# Designing a minibinder against a Streptosporangiales anti-anti-sigma factor

The target is an anti-anti-sigma factor from Streptosporangiales, possibly a single domain of it.

Target sequence: MTLLSIAIHPFHGFCLVRLAGDLAGDTREPWARTVDGDLLGSGRSRIVVDAARLGFCDLSGLRALMASQRRAEGMGGALRLIGVQGALARLIVVAQVVDQFPPYSGLAHASSWPRPP

Starting binder sequence: GVTREEVMEVVREEYSGSERAKEELLEAVIERYEAVERALRDPNFAARARLAFGGLGPEEFKRELLRDLVHYLAAL

Here is the predicted structure of the unmutated complex.
Amino acid sequence: MTLLSIAIHPFHGFCLVRLAGDLAGDTREPWARTVDGDLLGSGRSRIVVDAARLGFCDLSGLRALMASQRRAEGMGGALRLIGVQGALARLIVVAQVVDQFPPYSGLAHASSWPRPP
Amino acid sequence: GVTREEVMEVVREEYSGSERAKEELLEAVIERYEAVERALRDPNFAARARLAFGGLGPEEFKRELLRDLVHYLAAL
Repeated sequence: MTLLSIAIHPFHGFCLVRLAGDLAGDTREPWARTVDGDLLGSGRSRIVVDAARLGFCDLSGLRALMASQRRAEGMGGALRLIGVQGALARLIVVAQVVDQFPPYSGLAHASSWPRPP
Repeated sequence: GVTREEVMEVVREEYSGSERAKEELLEAVIERYEAVERALRDPNFAARARLAFGGLGPEEFKRELLRDLVHYLAAL
């Protein structure tokens, strides 16, 4: 069993969440504690997740991402993915949720929220 | 496209449930495989699929997609 490493990088206007390891049933609790608890619970609803070092993701992991995304959107923010590859990329395809997780080319693209006039 | 025989081969290889469960999974896999083929007409979906399955020839792509679908649908 591989652990999940979650690193939080707060920026002005959004938070970067960098993942390494596995996002699955047995690592869902660390995800929920950090993202749902610490970030969303403190009102930080503009989230970019960097999955470049994520080695594995299963349906439980995808459900966790989708649940956090719905909550962030309900708070007026968003949860966007960058660096999607491997198991997560395949899962997005077979679950047909590309509309929910559209491709972003990198951090600058994914952290672009509507600009002030 | 896929045939029922192609899909059942993968189901039997990847899934150890009852014969009734395999038949139900077979139908779901066929339906979803055809839905993925239709979705590949969308450029964003195609770009994501290239990241997920890129570098595969047509036959290897089919087998890998079928395997992933069996695992996904069995876990629902």

All structures and outcomes here come from computer predictions, and none has been checked by experiment.

## The target's Val94, Leu59 and Arg90

The first mutant carries L65F, and its predicted binding is much weaker than that of the starting design. Leu65, on binder helix 4, only grazes the target's Val94. Phenylalanine packs against that valine, and the binder's Ala49 also picks up a contact with target Val93. These added contacts do not explain the loss, though a rigid ring may fit poorly among the binder's own helices. The starting design remains the parent sequence, the one each mutant is built from and compared with.

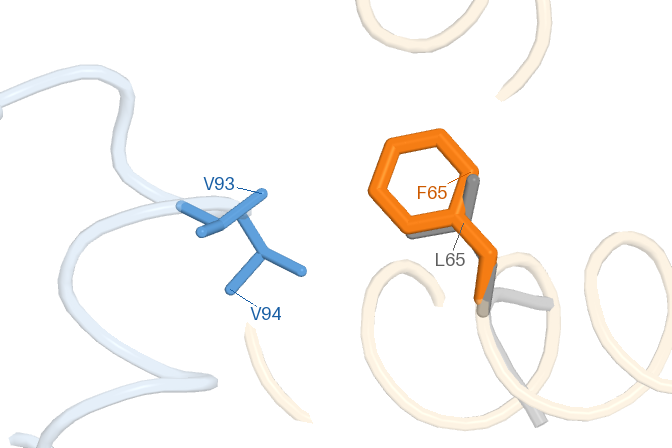
L65F near the target's Val93 and Val94, with the old side chain in gray, the new one in orange and target residues in blue. The close-ups each come from a single predicted structure, whose polar contacts are dashed; the text goes by what most predictions agree on, which may be fewer bonds.

With Y72F, predicted binding is essentially unchanged. Tyr72, also on helix 4, rests on a hydrophobic patch formed by the target's Leu59, Val94 and Ala95, and phenylalanine covers the same residues. The two side chains differ only by a hydroxyl group, which therefore seems to add little here. The parent sequence keeps its tyrosine.

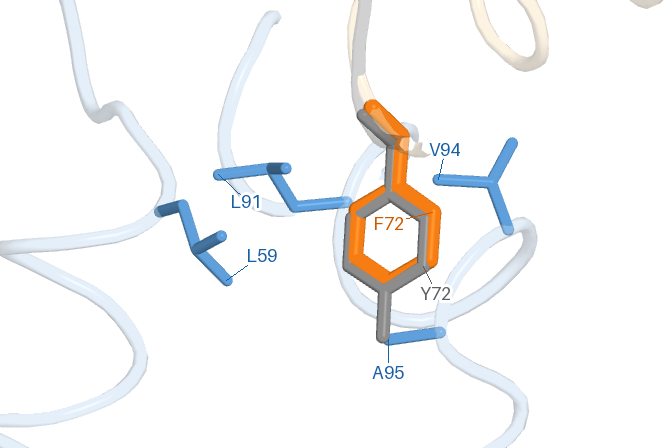
Y72F with the target's Leu59, Leu91, Val94 and Ala95.

The F53R mutant is predicted to bind far more weakly. Phe53, on binder helix 3, lies against the target's Arg90 and Val93, whereas the arginine cannot be placed with confidence. An aromatic ring suits both a valine and the long stem of an arginine. Replacing it plausibly gives up that packing and brings a positive charge close to another, but without a reliable structure this is only an inference. Phe53 stays.

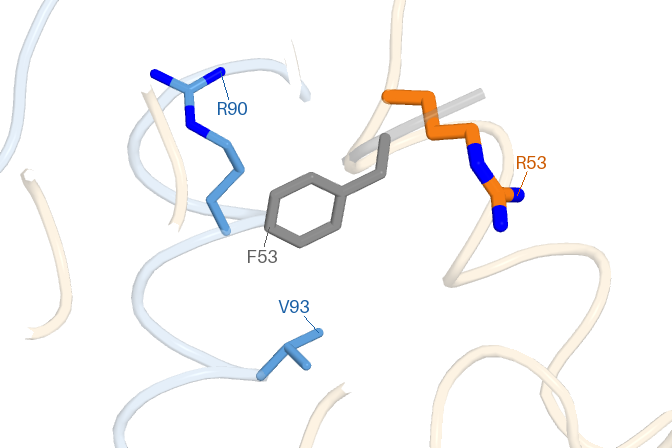
F53R with the target's Arg90 and Val93.

A75M gives weaker predicted binding. Ala75 sits near the end of binder helix 4, just brushing the target's Leu59, and methionine does no more than that despite its length. The extra hydrophobic atoms find no new surface to cover. Why the result is a loss is not apparent from the contacts, and the substitution is dropped.

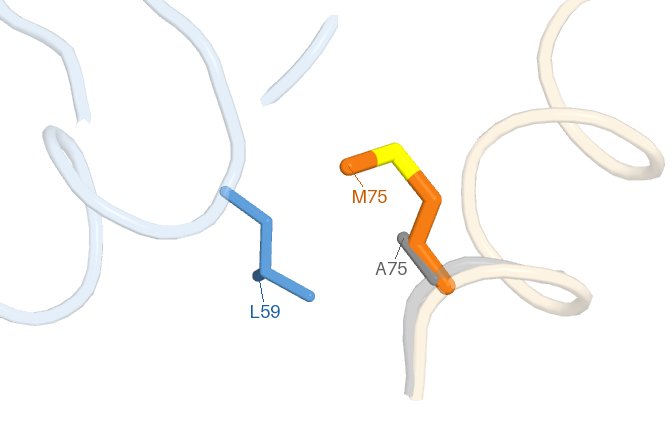
A75M beside the target's Leu59.

## Binder positions 51, 52 and 69

For A52D, predicted binding is much weaker. Ala52, on binder helix 3, nestles against the target's Ala89 and Arg90, and its backbone forms a hydrogen bond to Arg90. Aspartate loses these contacts and instead lies against the target's Gln85, with a backbone-to-backbone hydrogen bond to Gly86.

The whole binder shifts as well. Its Val36 moves from target Gln96 to Val93, its Arg48 forms a salt bridge with target Asp99, and its Arg50 meets target Pro103 as Asn44 leaves it. A likely reading is that a larger, polar side chain cannot settle where the methyl group sits, and the new contacts do not compensate. The parent sequence is unchanged.

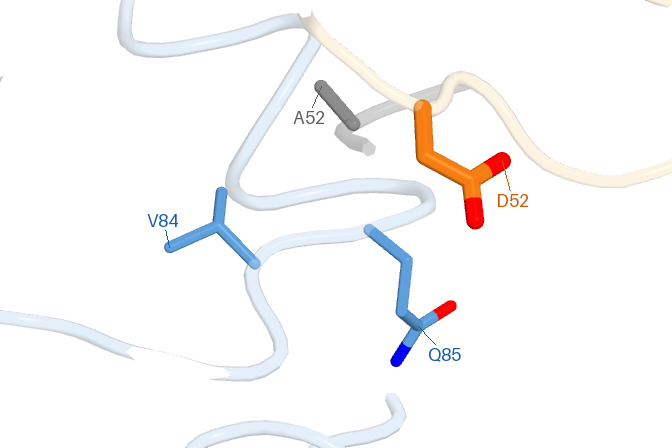
A52D with the target's Val84 and Gln85, the old binder overlaid on the new pose.

The L69I mutant is predicted to bind more tightly. Leu69, on helix 4, packs against the target's Val94, and so does isoleucine. Elsewhere, the binder's Ala75 now rests on target Leu59. Leucine and isoleucine have the same atoms but branch at different points, so the gain probably comes from shape, perhaps by letting helix 4 sit more snugly on this hydrophobic surface. L69I is carried forward in the new parent sequence.

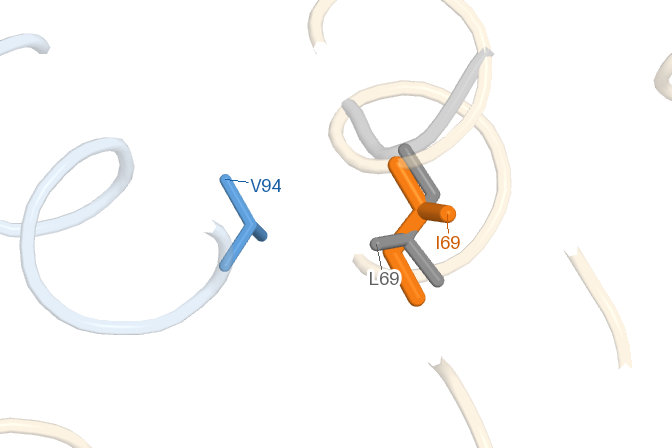
L69I beside the target's Val94.

Adding L51F weakens predicted binding. Leu51, on binder helix 3, makes only glancing contact with the target's Val84, while phenylalanine packs on both Val84 and Gln85. At the same time, the binder's Arg48 loses its contact with target Ile92. The ring may gain surface on the target's loop at the cost of a more valuable fit nearby, which is why it pays to inspect the neighbours of any substitution. Leu51 is retained.

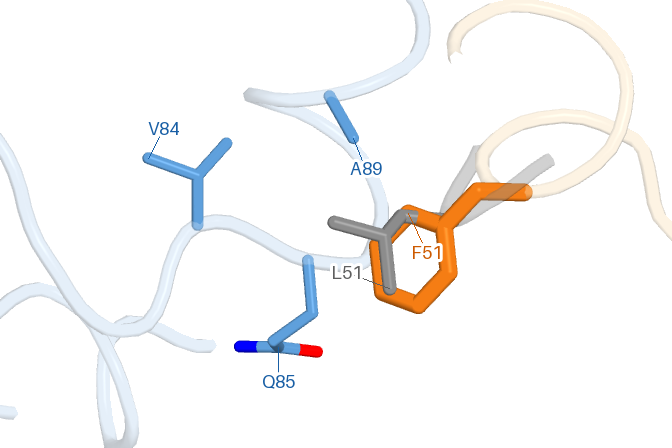
L51F with the target's Val84, Gln85 and Ala89.

A52E scores far below the parent sequence in predicted binding. Like alanine, glutamate packs against the target's Ala89 and Arg90. It also forms a salt bridge with Arg90, touches Gly86 and hydrogen-bonds to that glycine's backbone, although the binder's backbone hydrogen bond to Arg90 disappears. The new contacts look attractive, but a charged group must shed water to enter a tight space, and the extra bulk may disturb the backbone's close approach. The substitution is not kept.

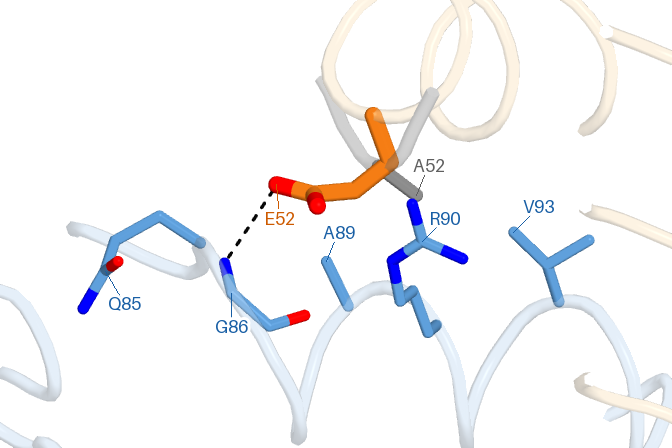
A52E among the target's Gln85, Gly86, Ala89, Arg90 and Val93.

With I69V, predicted binding is weaker. Valine still packs on the target's Val94, so the identity of the partner does not explain the difference. Valine branches next to the backbone as isoleucine does, but has one carbon fewer. Since leucine also falls short of isoleucine, this binder position seems to need both the volume and the branching pattern. Ile69 stays.

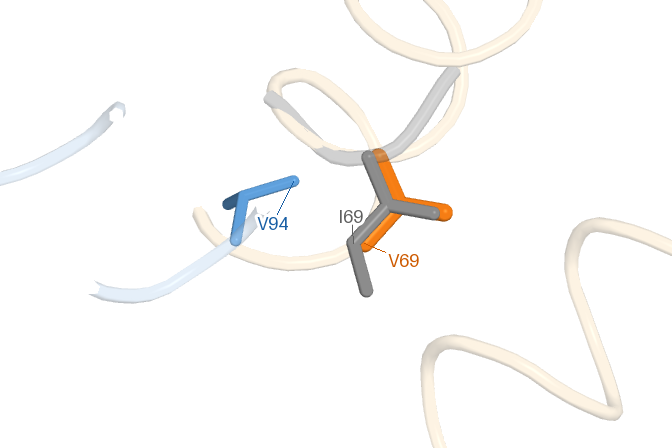
I69V beside the target's Val94.

The A52S mutant is predicted to bind much more weakly. Serine adds only a hydroxyl group, yet it loses alanine's packing on the target's Ala89 and Arg90, along with the backbone hydrogen bond, and lies against Gln85 instead. The binder's Arg48 also comes away from target Ile92. Charge alone therefore cannot account for the sensitivity of position 52, and even a little polar bulk appears to be too much. The parent sequence keeps alanine.

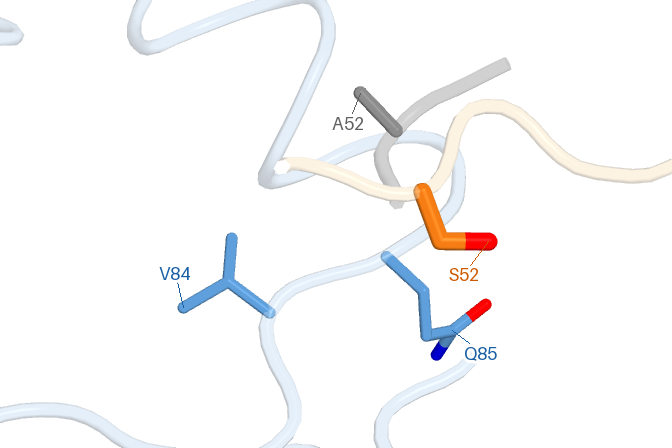
A52S with the target's Val84 and Gln85, the old binder overlaid on the new pose.

A52D, now made in the parent sequence containing Ile69, gives weaker predicted binding. Aspartate again trades the target's Ala89 and Arg90 for packing on Gln85 and a backbone hydrogen bond with Gly86. The binder's Val36 and Leu40 reach target Val93, and its Arg48 pairs with target Asp99, while its Ala35 and Val36 let go of target Gln96. The penalty is smaller than before, but it too is set aside. Every replacement tried at position 52 is larger and more polar than alanine, and each loses the backbone hydrogen bond to Arg90.

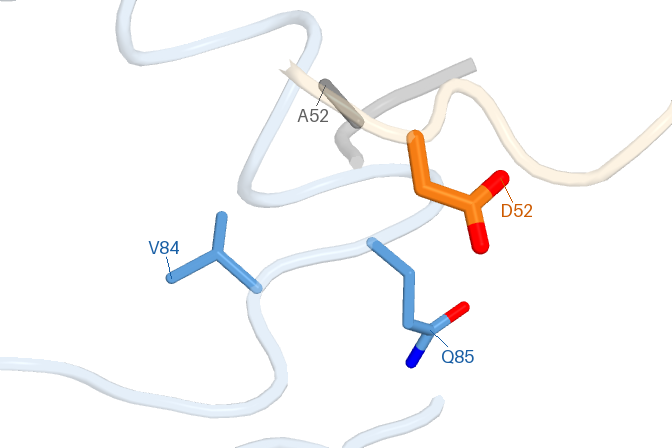
A52D in the Ile69 binder, with the target's Val84 and Gln85 and the old binder overlaid on the new pose.

## Arg90 and the surface around Ile92

D68S leaves predicted binding about where it was. Asp68, on binder helix 4, packs against the target's Arg90 and forms a salt bridge with it, whereas serine only skims Arg90 and Val94. Losing the charge pair costs little, possibly because the binder's Glu64 is also placed to pair with that arginine. Salt bridges near solvent often yield little net benefit, since water is a good partner for both charges. The parent sequence retains Asp68.

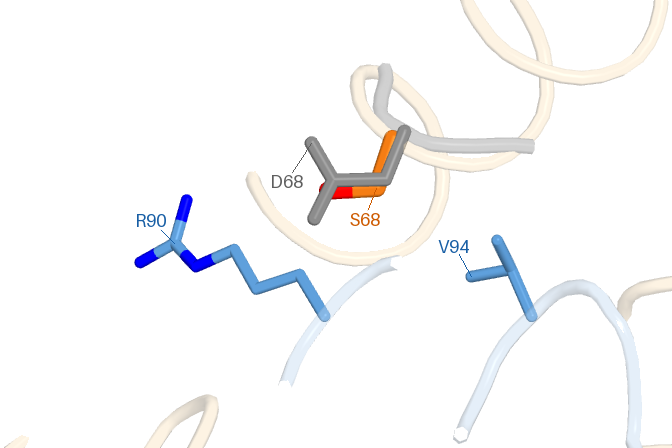
D68S with the target's Arg90 and Val94.

With R48M, predicted binding is much stronger. Arg48, on binder helix 3, lies across the target's Val84, Ile92, Val93, Val98 and Pro103, and hydrogen-bonds to the backbone of Phe101 and Pro102. Methionine gives up those hydrogen bonds, keeps all of that packing and also reaches Ala89. The binder's Ala47 comes to rest on target Pro103, while its Val36 and Ala75 lose touch with target Gln96 and Leu59, respectively.

The surroundings suggest the reason. The target side chains here are all nonpolar, and backbone hydrogen bonds probably do not repay the cost of holding a charge among them. Methionine offers similar flexibility and much of the reach without that cost. The binder's Asp42 also no longer sits near the like charge of target Asp99, which may help. R48M joins L69I in the parent sequence.

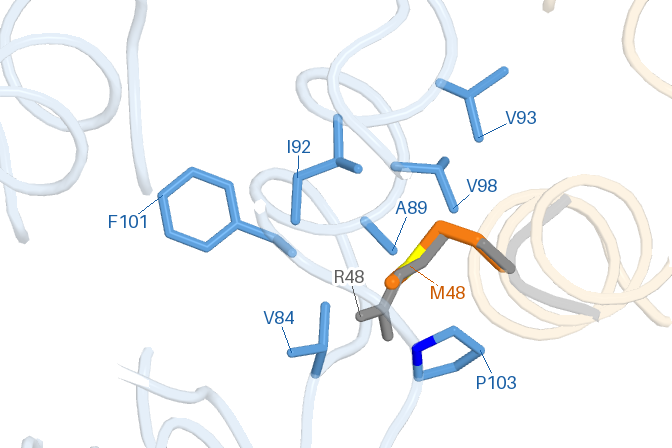
R48M among the target's Val84, Ala89, Ile92, Val93, Val98, Phe101 and Pro103.

The E64I mutant is predicted to bind about as well as this new parent sequence. Glu64, on binder helix 4, forms a salt bridge with the target's Arg90, which isoleucine only brushes. The backbone hydrogen bond from the binder's Ala52 to Arg90 is lost too, suggesting that this bond alone does not explain the preference for alanine. Either acidic partner of Arg90 appears dispensable while the other is present, but no mutant removes both. Glu64 stays.

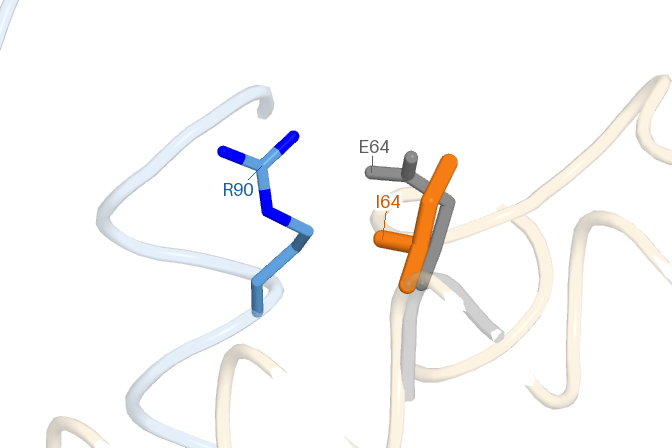
E64I beside the target's Arg90.

## The target's Gln96 loop

F45Y makes no clear difference to predicted binding. Phe45, on binder helix 3, packs on the target's Val93, Gln96 and Val98. Tyrosine adds a hydrogen bond to the Gln96 backbone and keeps the packing on Gln96 and Val98, but leaves Val93. Elsewhere, the binder's Arg32 gains contact with target Gln96, its Ala47 leaves target Pro103, and its Asp42 again approaches target Asp99. The gains and losses seem to cancel, and the substitution is not adopted.

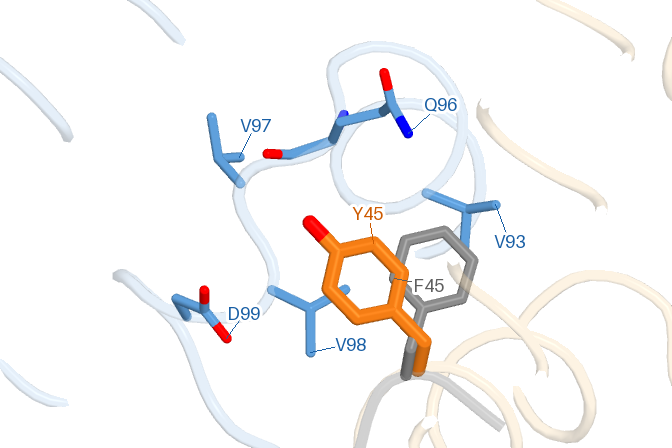
F45Y with the target's Val93, Gln96, Val97, Val98 and Asp99.

For R32A, predicted binding is much the same. Arg32, on binder helix 2, donates a hydrogen bond to the backbone of the target's Val94, while alanine makes no consistent contact with the target. Holding a long, flexible side chain in place carries an entropic cost, which may offset most of what the bond provides. The parent sequence keeps Arg32.

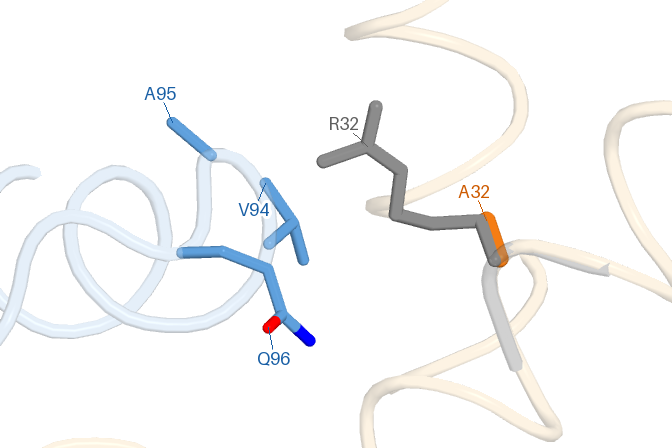
R32A near the target's Val94, Ala95 and Gln96.

F45T also scores level with the parent sequence in predicted binding. Of the phenylalanine's partners on the target, the smaller threonine keeps only Val98, losing Val93 and Gln96. The binder's Val36 regains its packing on Gln96, which may make up some of the difference. Taken with the tyrosine result, this suggests that position 45 does not require an aromatic ring. Phe45 is retained.

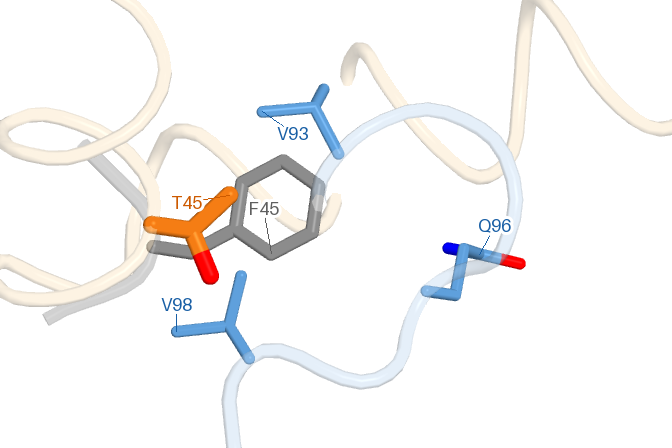
F45T with the target's Val93, Gln96 and Val98.

## The whole interface

The best design is L69I+R48M. It is predicted to bind far more tightly than the starting design, and its interface is modelled with confidence.

Final binder sequence: GVTREEVMEVVREEYSGSERAKEELLEAVIERYEAVERALRDPNFAAMARLAFGGLGPEEFKRELLRDIVHYLAAL

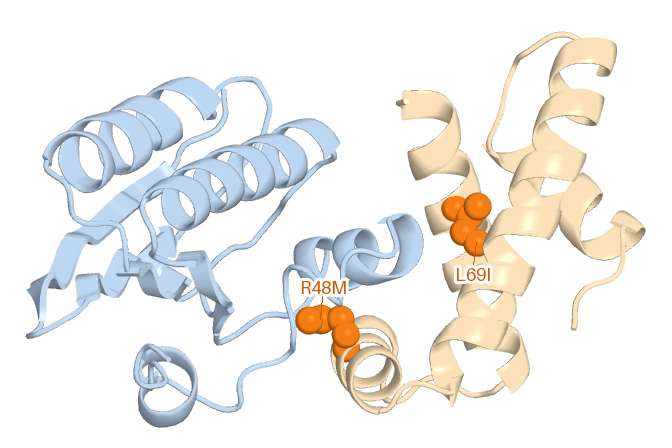
The final complex, with the target in pale blue, the binder in pale orange and the side chains that differ from the start as orange spheres.

The predictions favor a binder that covers the target's hydrophobic surface with closely fitting side chains. On helix 3, they favor methionine over arginine at position 48, facing the target's Val84, Ala89, Ile92, Val93, Val98 and Pro103. They also favor a small, nonpolar alanine at 52 against target Ala89 and Arg90, and phenylalanine at 53 against Arg90 and Val93. On helix 4, isoleucine at 69 suits target Val94 better than leucine or valine, and either tyrosine or phenylalanine at 72 covers target Leu59, Val94 and Ala95.

The binder's Arg32, Phe45, Glu64 and Asp68 each tolerate the replacements tried, one at a time, with little predicted effect. The predictions argue against polar or larger residues at 52, arginine at 48 or 53, phenylalanine at 51 or 65, and methionine at 75. Across these mutants, they reward the fit of nonpolar side chains more than added hydrogen bonds, salt bridges or bulk.